Designing a nanobody against ChpB

How can a nanobody hold a surface that mixes negative charge with exposed hydrocarbon? The site on ChpB, an mRNA interferase from Enterobacterales, presents a helical stretch where acidic and hydrophobic side chains mingle, flanked by loops. A binder must compensate polar groups for the water they lose while covering their nonpolar neighbors. All structures and effects on binding described here are inferred by computation, not observed.

The target sequence is MVKAKRPHKGQIWHINGDPVAGKEFKGPHYYLVVTDAQINTALGTSICVPITSGGNRARTQNVTVYLDGSSTDTGNITGCILCYQLRSLDLIARKATYSATLNEDIFEEVLSNIIDIIDPQI

The starting nanobody is QVQLVESGGGLVQAGGSLRLSCVVSGSSIRAYRLGWYRQAPGKQRELVAAIRPSGITDYVDSVKGRFTISKDNAKKTVYLQMNSLKPEDTADYFCNLSRKYNNPINVWGQGTQVTVSS

Predicted structure:
Amino acid sequence: MVKAKRPHKGQIWHINGDPVAGKEFKGPHYYLVVTDAQINTALGTSICVPITSGGNRARTQNVTVYLDGSSTDTGNITGCILCYQLRSLDLIARKATYSATLNEDIFEEVLSNIIDIIDPQI
Amino acid sequence: QVQLVESGGGLVQAGGSLRLSCVVSGSSIRAYRLGWYRQAPGKQRELVAAIRPSGITDYVDSVKGRFTISKDNAKKTVYLQMNSLKPEDTADYFCNLSRKYNNPINVWGQGTQVTVSS
Repeated sequence: MVKAKRPHKGQIWHINGDPVAGKEFKGPHYYLVVTDAQINTALGTSICVPITSGGNRARTQNVTVYLDGSSTDTGNITGCILCYQLRSLDLIARKATYSATLNEDIFEEVLSNIIDIIDPQI
Repeated sequence: QVQLVESGGGLVQAGGSLRLSCVVSGSSIRAYRLGWYRQAPGKQRELVAAIRPSGITDYVDSVKGRFTISKDNAKKTVYLQMNSLKPEDTADYFCNLSRKYNNPINVWGQGTQVTVSS
């Protein structure tokens, strides 16, 4: 029995490669869920931002958040969150699986980046 | 529990430089807007510089090209490098940490005096 079959905000989900699924699996393999579980369930999709494996050089760009071994509960996900690349994804239909949960203060940093793009505090 | 402590102020001659530091305790700084404000006697407090969570910076026109705001998330510290100082920069300088949404907060330091003599 799965504890949760639905994405929750702050969770990082992995989209598995399916050799028969075509080209939609050529993008980033890890996504951070930004939206609340109730809205994700009601809409059937989740607002997500991708995680790249680009390393430290991507961290020098604005509206990105660097991940290292202390950034998640497992420590196994590193790279950069691209906070400006908001995407609506049906993670269940894409056979995505839960991978890790982002540290709360890092998630709050991501949320603040997204908010600053949409409704900046001057 | 969030506290901000400024340092680095003092007396300096016009054309000189100072670096202000603001150490934040009781919270990380990653998710917050950090700013330097100043208040001269008889004047309203005004924004000098801000650094957003995104890393984007904002400056008041009178300090552009002379002042630089920066931060170090690991040290929980925000800096203001002040170059080419003028007597009109004389003020109490205050550090601010704020966020409007998602557990809003607005916290100020006690200030550090900068005096620029001609």

Residues are numbered sequentially along each chain, without an antibody numbering scheme. Mutations are always in the binder, and each candidate is compared with the reference, the best design so far.

What happens with R33Y, I56S and R99H together? The candidate ranks worse. In the reference, R33 in CDR1 rests against target Q121, I56 in CDR2 grazes target N62, and R99 in CDR3 forms a salt bridge with target E108. Mostly neutral histidine is a poor substitute for that charge, but the candidate has no reliable placement and the mutations cannot be judged separately.

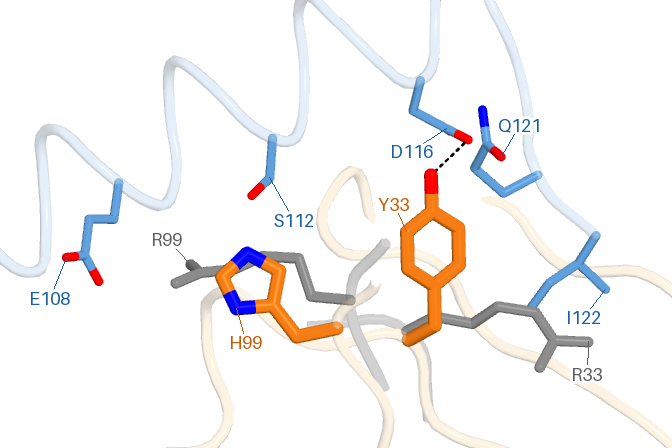
R33Y and R99H are shown with target E108, Q121 and I122, with old side chains in gray, new ones in orange and target residues in blue. Each close-up shows one of several predicted models, with close polar atoms joined by dashes; some don't hold up in repeat predictions, and the text doesn't count them.

How do S28I, S54R and S98M fare? They are computed to be unfavorable, and the binding geometry becomes uncertain. Binder S28 has no steady contact, and S98 hydrogen bonds to target Q121, a role methionine fills poorly. S54 in CDR2 nestles against target V63, pairing backbone to backbone, and hydrogen bonds to target D116. Arginine may be too large there.

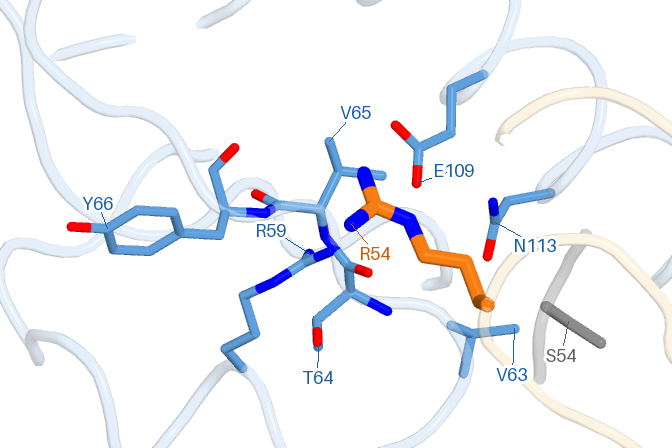
S54R is overlaid on the reference pose near target V63, T64 and N113.

What about R33H, R99L and Y101N? This candidate is less likely to bind, by the model, which cannot place it with confidence. It shortens the side chain beside target Q121 and removes the charge facing target E108. It also gives up the Y101 ring, which covers target I115 while its hydroxyl bonds to target D119. Asparagine seems too short to do both.

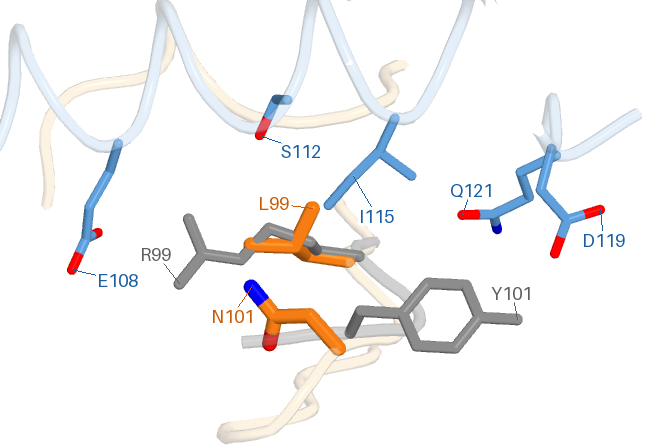
R99L and Y101N are overlaid on the reference pose near target E108, I115 and D119.

Can CDR3 take N102D? The mutation ranks worse. Binder N102 lies against target L111, and no dependable pose emerges with aspartate. The shapes are nearly identical, so the likely cost is a negative charge beside a hydrophobic residue and near target E108.

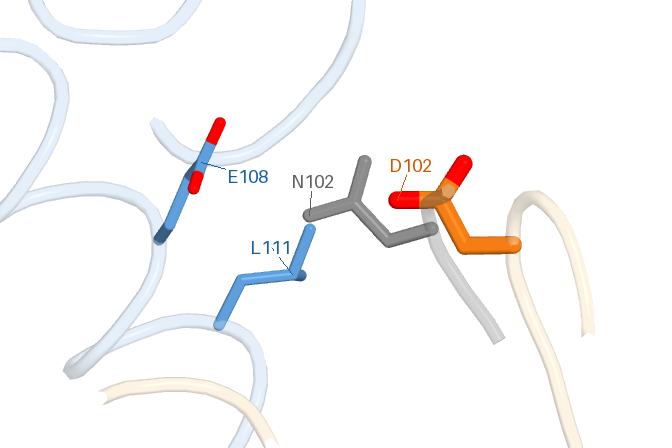
N102D is shown with target E108 and L111.

Where do R30K, S54M and K100S lead? The combination is computed to be unfavorable and leaves the pose unresolved. R30 in CDR1 touches target I106 and forms a salt bridge with target E109, while K100 only brushes target Q121. Lysine keeps the charge at 30, but methionine at 54 loses the hydroxyl facing target D116, one possible cause.

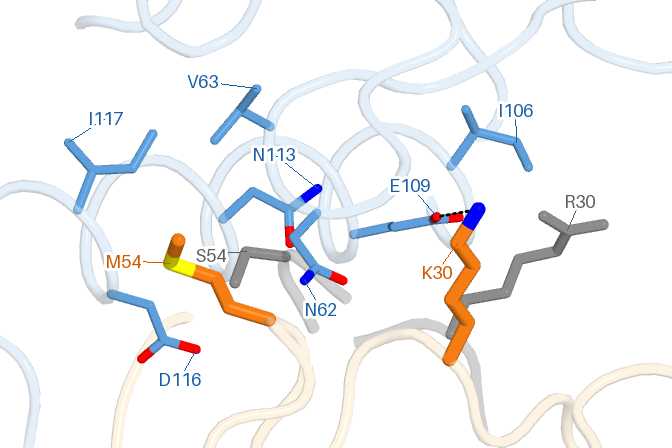
S54M and R30K are shown with target V63, I106, E109 and D116.

What do S28P, R52P and R99P do? The candidate ranks worse, with no trustworthy placement. Binder S28 has no lasting contact to lose, but R52 and R99 form salt bridges with target D116 and E108, respectively. Proline removes those charges and constrains the backbone, so either chemistry or loop shape could be responsible.

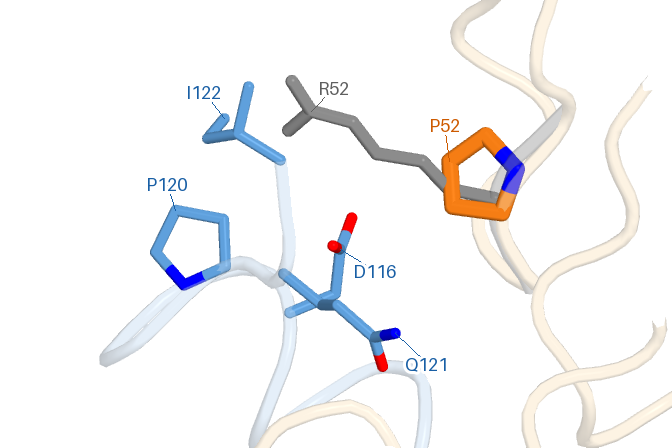
R52P is overlaid on the reference pose near target D116, Q121 and I122.

How does R30V perform alone? By the model, it is less likely to bind. Valine cannot reproduce the salt bridge from R30 to target E109, and the pose is no longer well defined. This suggests that the glutamate prefers a polar neighbor.

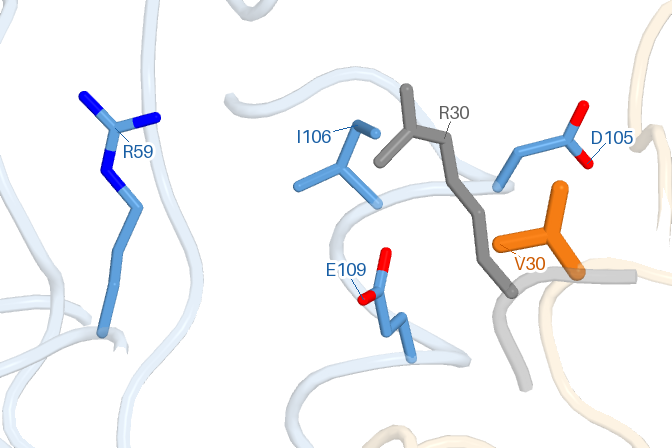
R30V is shown with target I106 and E109.

And R99L by itself? It ranks worse, again without a settled pose. Leucine offers only hydrocarbon where arginine pairs with target E108. Because this mutation is isolated, it supports the inference that the salt bridge matters.

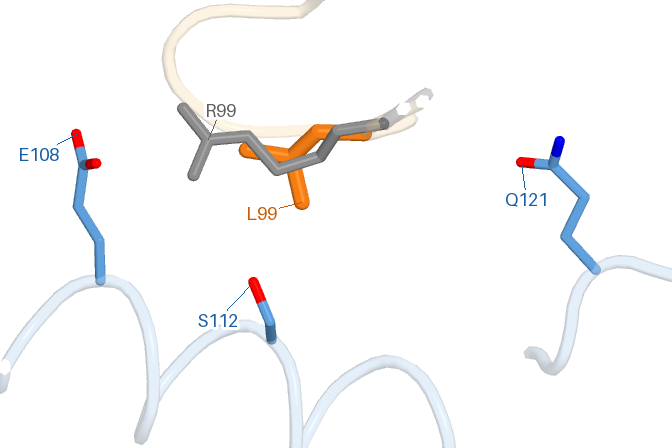
R99L is shown with target E108, S112 and Q121.

What difference does A31S make? It is computed to be favorable and becomes the reference. Like alanine, serine at this CDR1 position rests against target E108 and hydrogen bonds through its backbone to target S112. A small hydroxyl may suit these polar surroundings, but the unchanged contacts do not explain the gain.

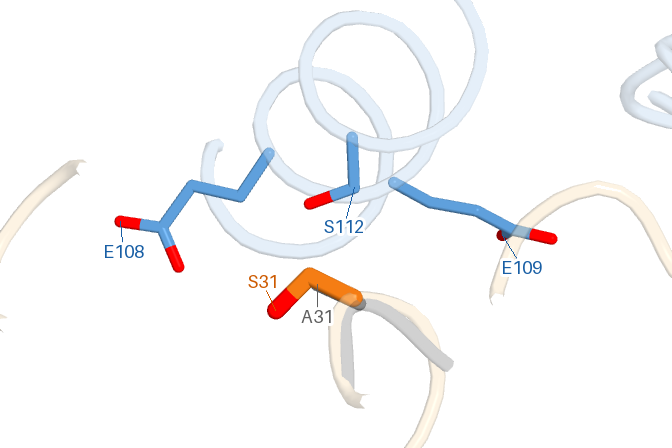
A31S is shown with target E108, E109 and S112.

What follows from S31N, S54D and Y101W? The candidate ranks far worse, and its placement is uncertain. Asparagine adds bulk beside target E108 and S112, aspartate puts a negative charge where S54 bonds to target D116, and tryptophan lacks the hydroxyl that Y101 offers target D119. Any of these could contribute.

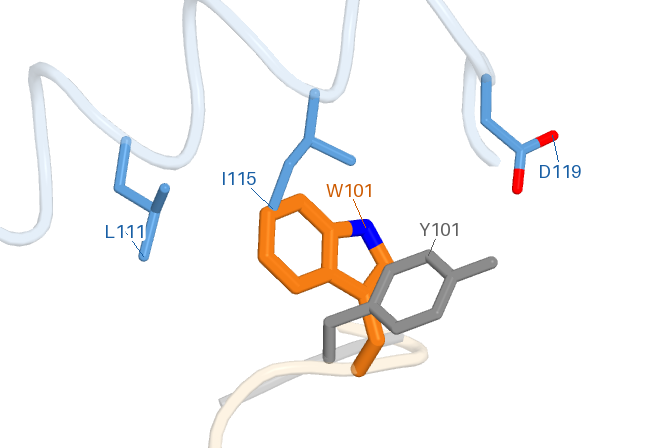
Y101W is overlaid on the reference pose near target L111, I115 and D119.

How do R30N, R33L and G55S work together? The candidate is more likely to bind, by the model, and all three carry forward. N30 gives up the salt bridge and the contact with target I106 but hydrogen bonds to target E109. L33 keeps the contact with target Q121 and adds I122, a natural partner for leucine. S55, like glycine, only skims target N62. Binder R52 and D58 also now meet target I122, so better coverage of that hydrophobic side chain may explain the shared gain.

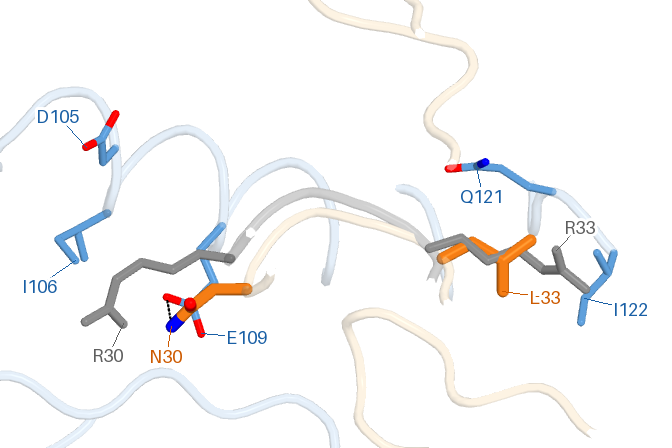
R30N and R33L are shown with target E109, Q121 and I122.

What comes of N30D, S54T and N102R? The candidate ranks about the same, so the reference stays. D30 brings a like charge close to target E109. T54 preserves the serine's bonds and also touches target N113. R102 keeps the contact with target L111, reaches I115, hydrogen bonds to S112 and forms a salt bridge with E108. Elsewhere, binder R52, P53 and K100 gain contacts while S31, P53 and D58 lose some. Gains and costs may simply cancel.

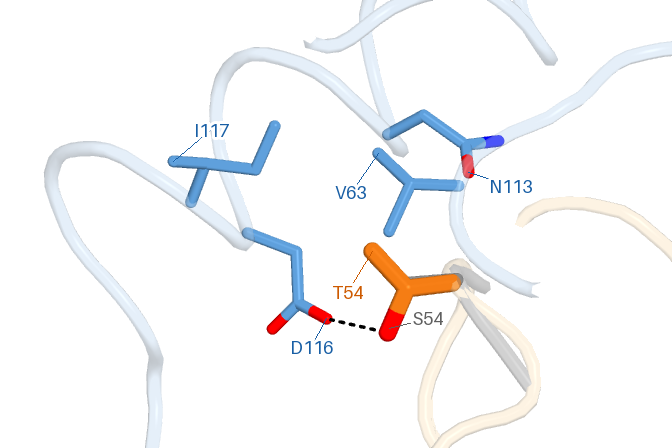
S54T is shown with target V63, N113 and D116.

What is the effect of S54R, S55K and S98R? They are computed to be strongly unfavorable, with no credible pose. Binder S54 fits closely against target V63 and D116, while S55 and S98 lightly touch target N62 and Q121, respectively. Long cationic side chains may crowd these positions despite the site's acidity.

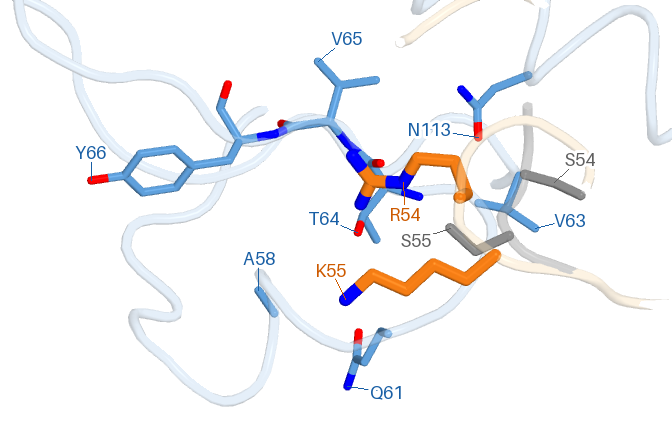
S54R and S55K are overlaid on the reference pose near target Q61, V63 and N113.

What does S98L do on its own? It ranks far worse. Serine has only a glancing contact with target Q121, yet with leucine the model finds no reliable arrangement. That faint contact does not explain so large a loss; branched hydrocarbon may fit this part of CDR3 poorly.

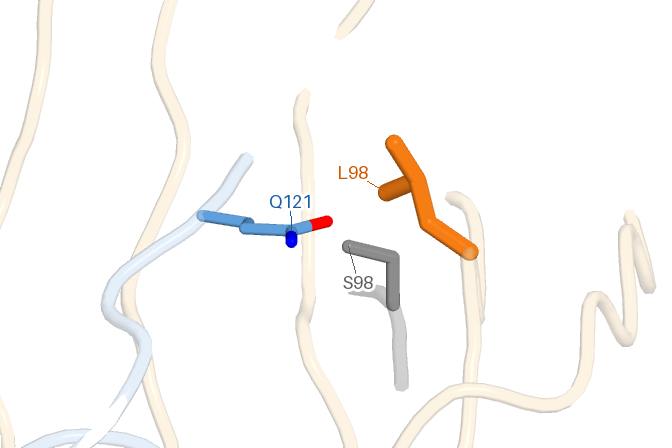
S98L is shown with target Q121.

How about N30R, S55D and K100T? By the model, this candidate is much less likely to bind, and its pose is unclear. It restores the original arginine in place of the asparagine bonded to target E109, adds an acid beside target N62, and shortens the side chain lying against target Q121. The shift toward negative charge at 55 and 100 may hurt, but no mutation is isolated.

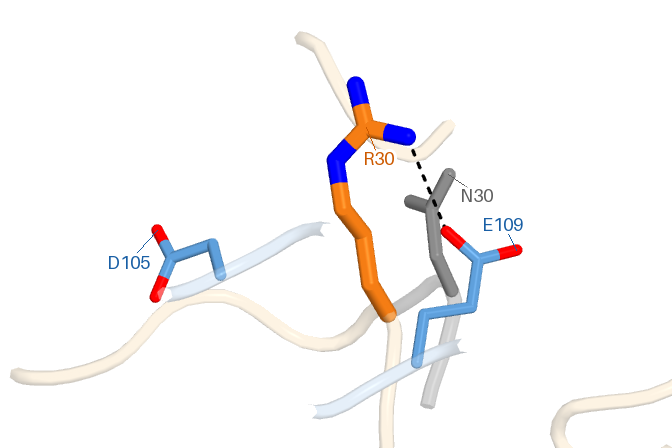
N30R is shown with target D105 and E109.

What results from S55T, D58W and S98Y? The candidate ranks better and becomes the reference. T55 turns a marginal contact into a hydrogen bond with target N62. W58 replaces an acid with a broad ring against hydrophobic target I122, and Y98 lies more fully against target Q121, so bulk itself seems acceptable at 98. Binder R52 gains a bond to the backbone of target D116, and P53 now touches that residue, while S31 loses contact with target E108. Credit belongs to the combination.

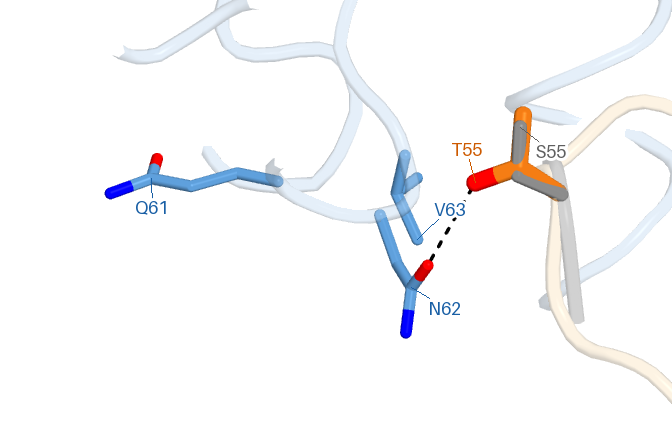
S55T is shown with target Q61, N62 and V63.

This is the best design overall, carrying R30N, A31S, R33L, G55T, D58W and S98Y. It ranks far better than the start, though its predicted interface is only moderately confident.

Its sequence is QVQLVESGGGLVQAGGSLRLSCVVSGSSINSYLLGWYRQAPGKQRELVAAIRPSTITWYVDSVKGRFTISKDNAKKTVYLQMNSLKPEDTADYFCNLYRKYNNPINVWGQGTQVTVSS

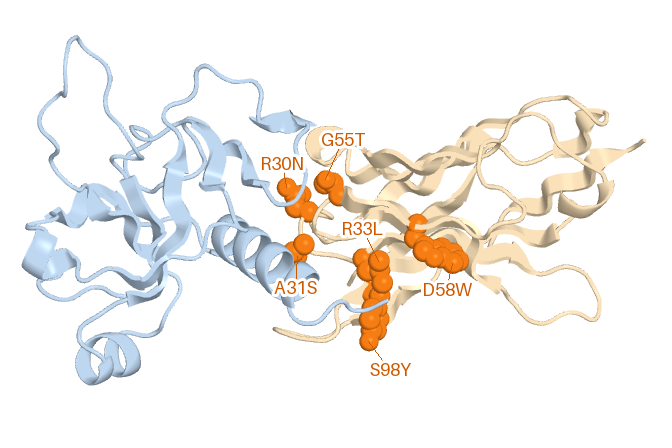
The final complex is shown with the target in pale blue, the binder in pale orange and side chains that differ from the start as orange spheres.

So what does ChpB want from a binder? The predictions favor arginines at binder positions 52 and 99, paired with target D116 and E108, with the clearer evidence at 99. They favor a polar partner for target E109 at 30, serine at 31, and small hydroxyl-bearing side chains at 54 and 55, facing target D116 and the loop containing N62 and V63. Tyrosine at 101 serves both target I115 and D119. Leucine at 33, tryptophan at 58 and tyrosine at 98 cover target Q121 and I122, though their support comes from combined mutations.

The predictions disfavor valine at 30, leucine at 98 or 99, and aspartate at 102. Less directly, they argue against long or charged side chains at 54 and 55 and against prolines replacing the paired arginines. Positive charge appears useful where it can reach an acidic partner, with hydrophobic surface best placed against the target's own.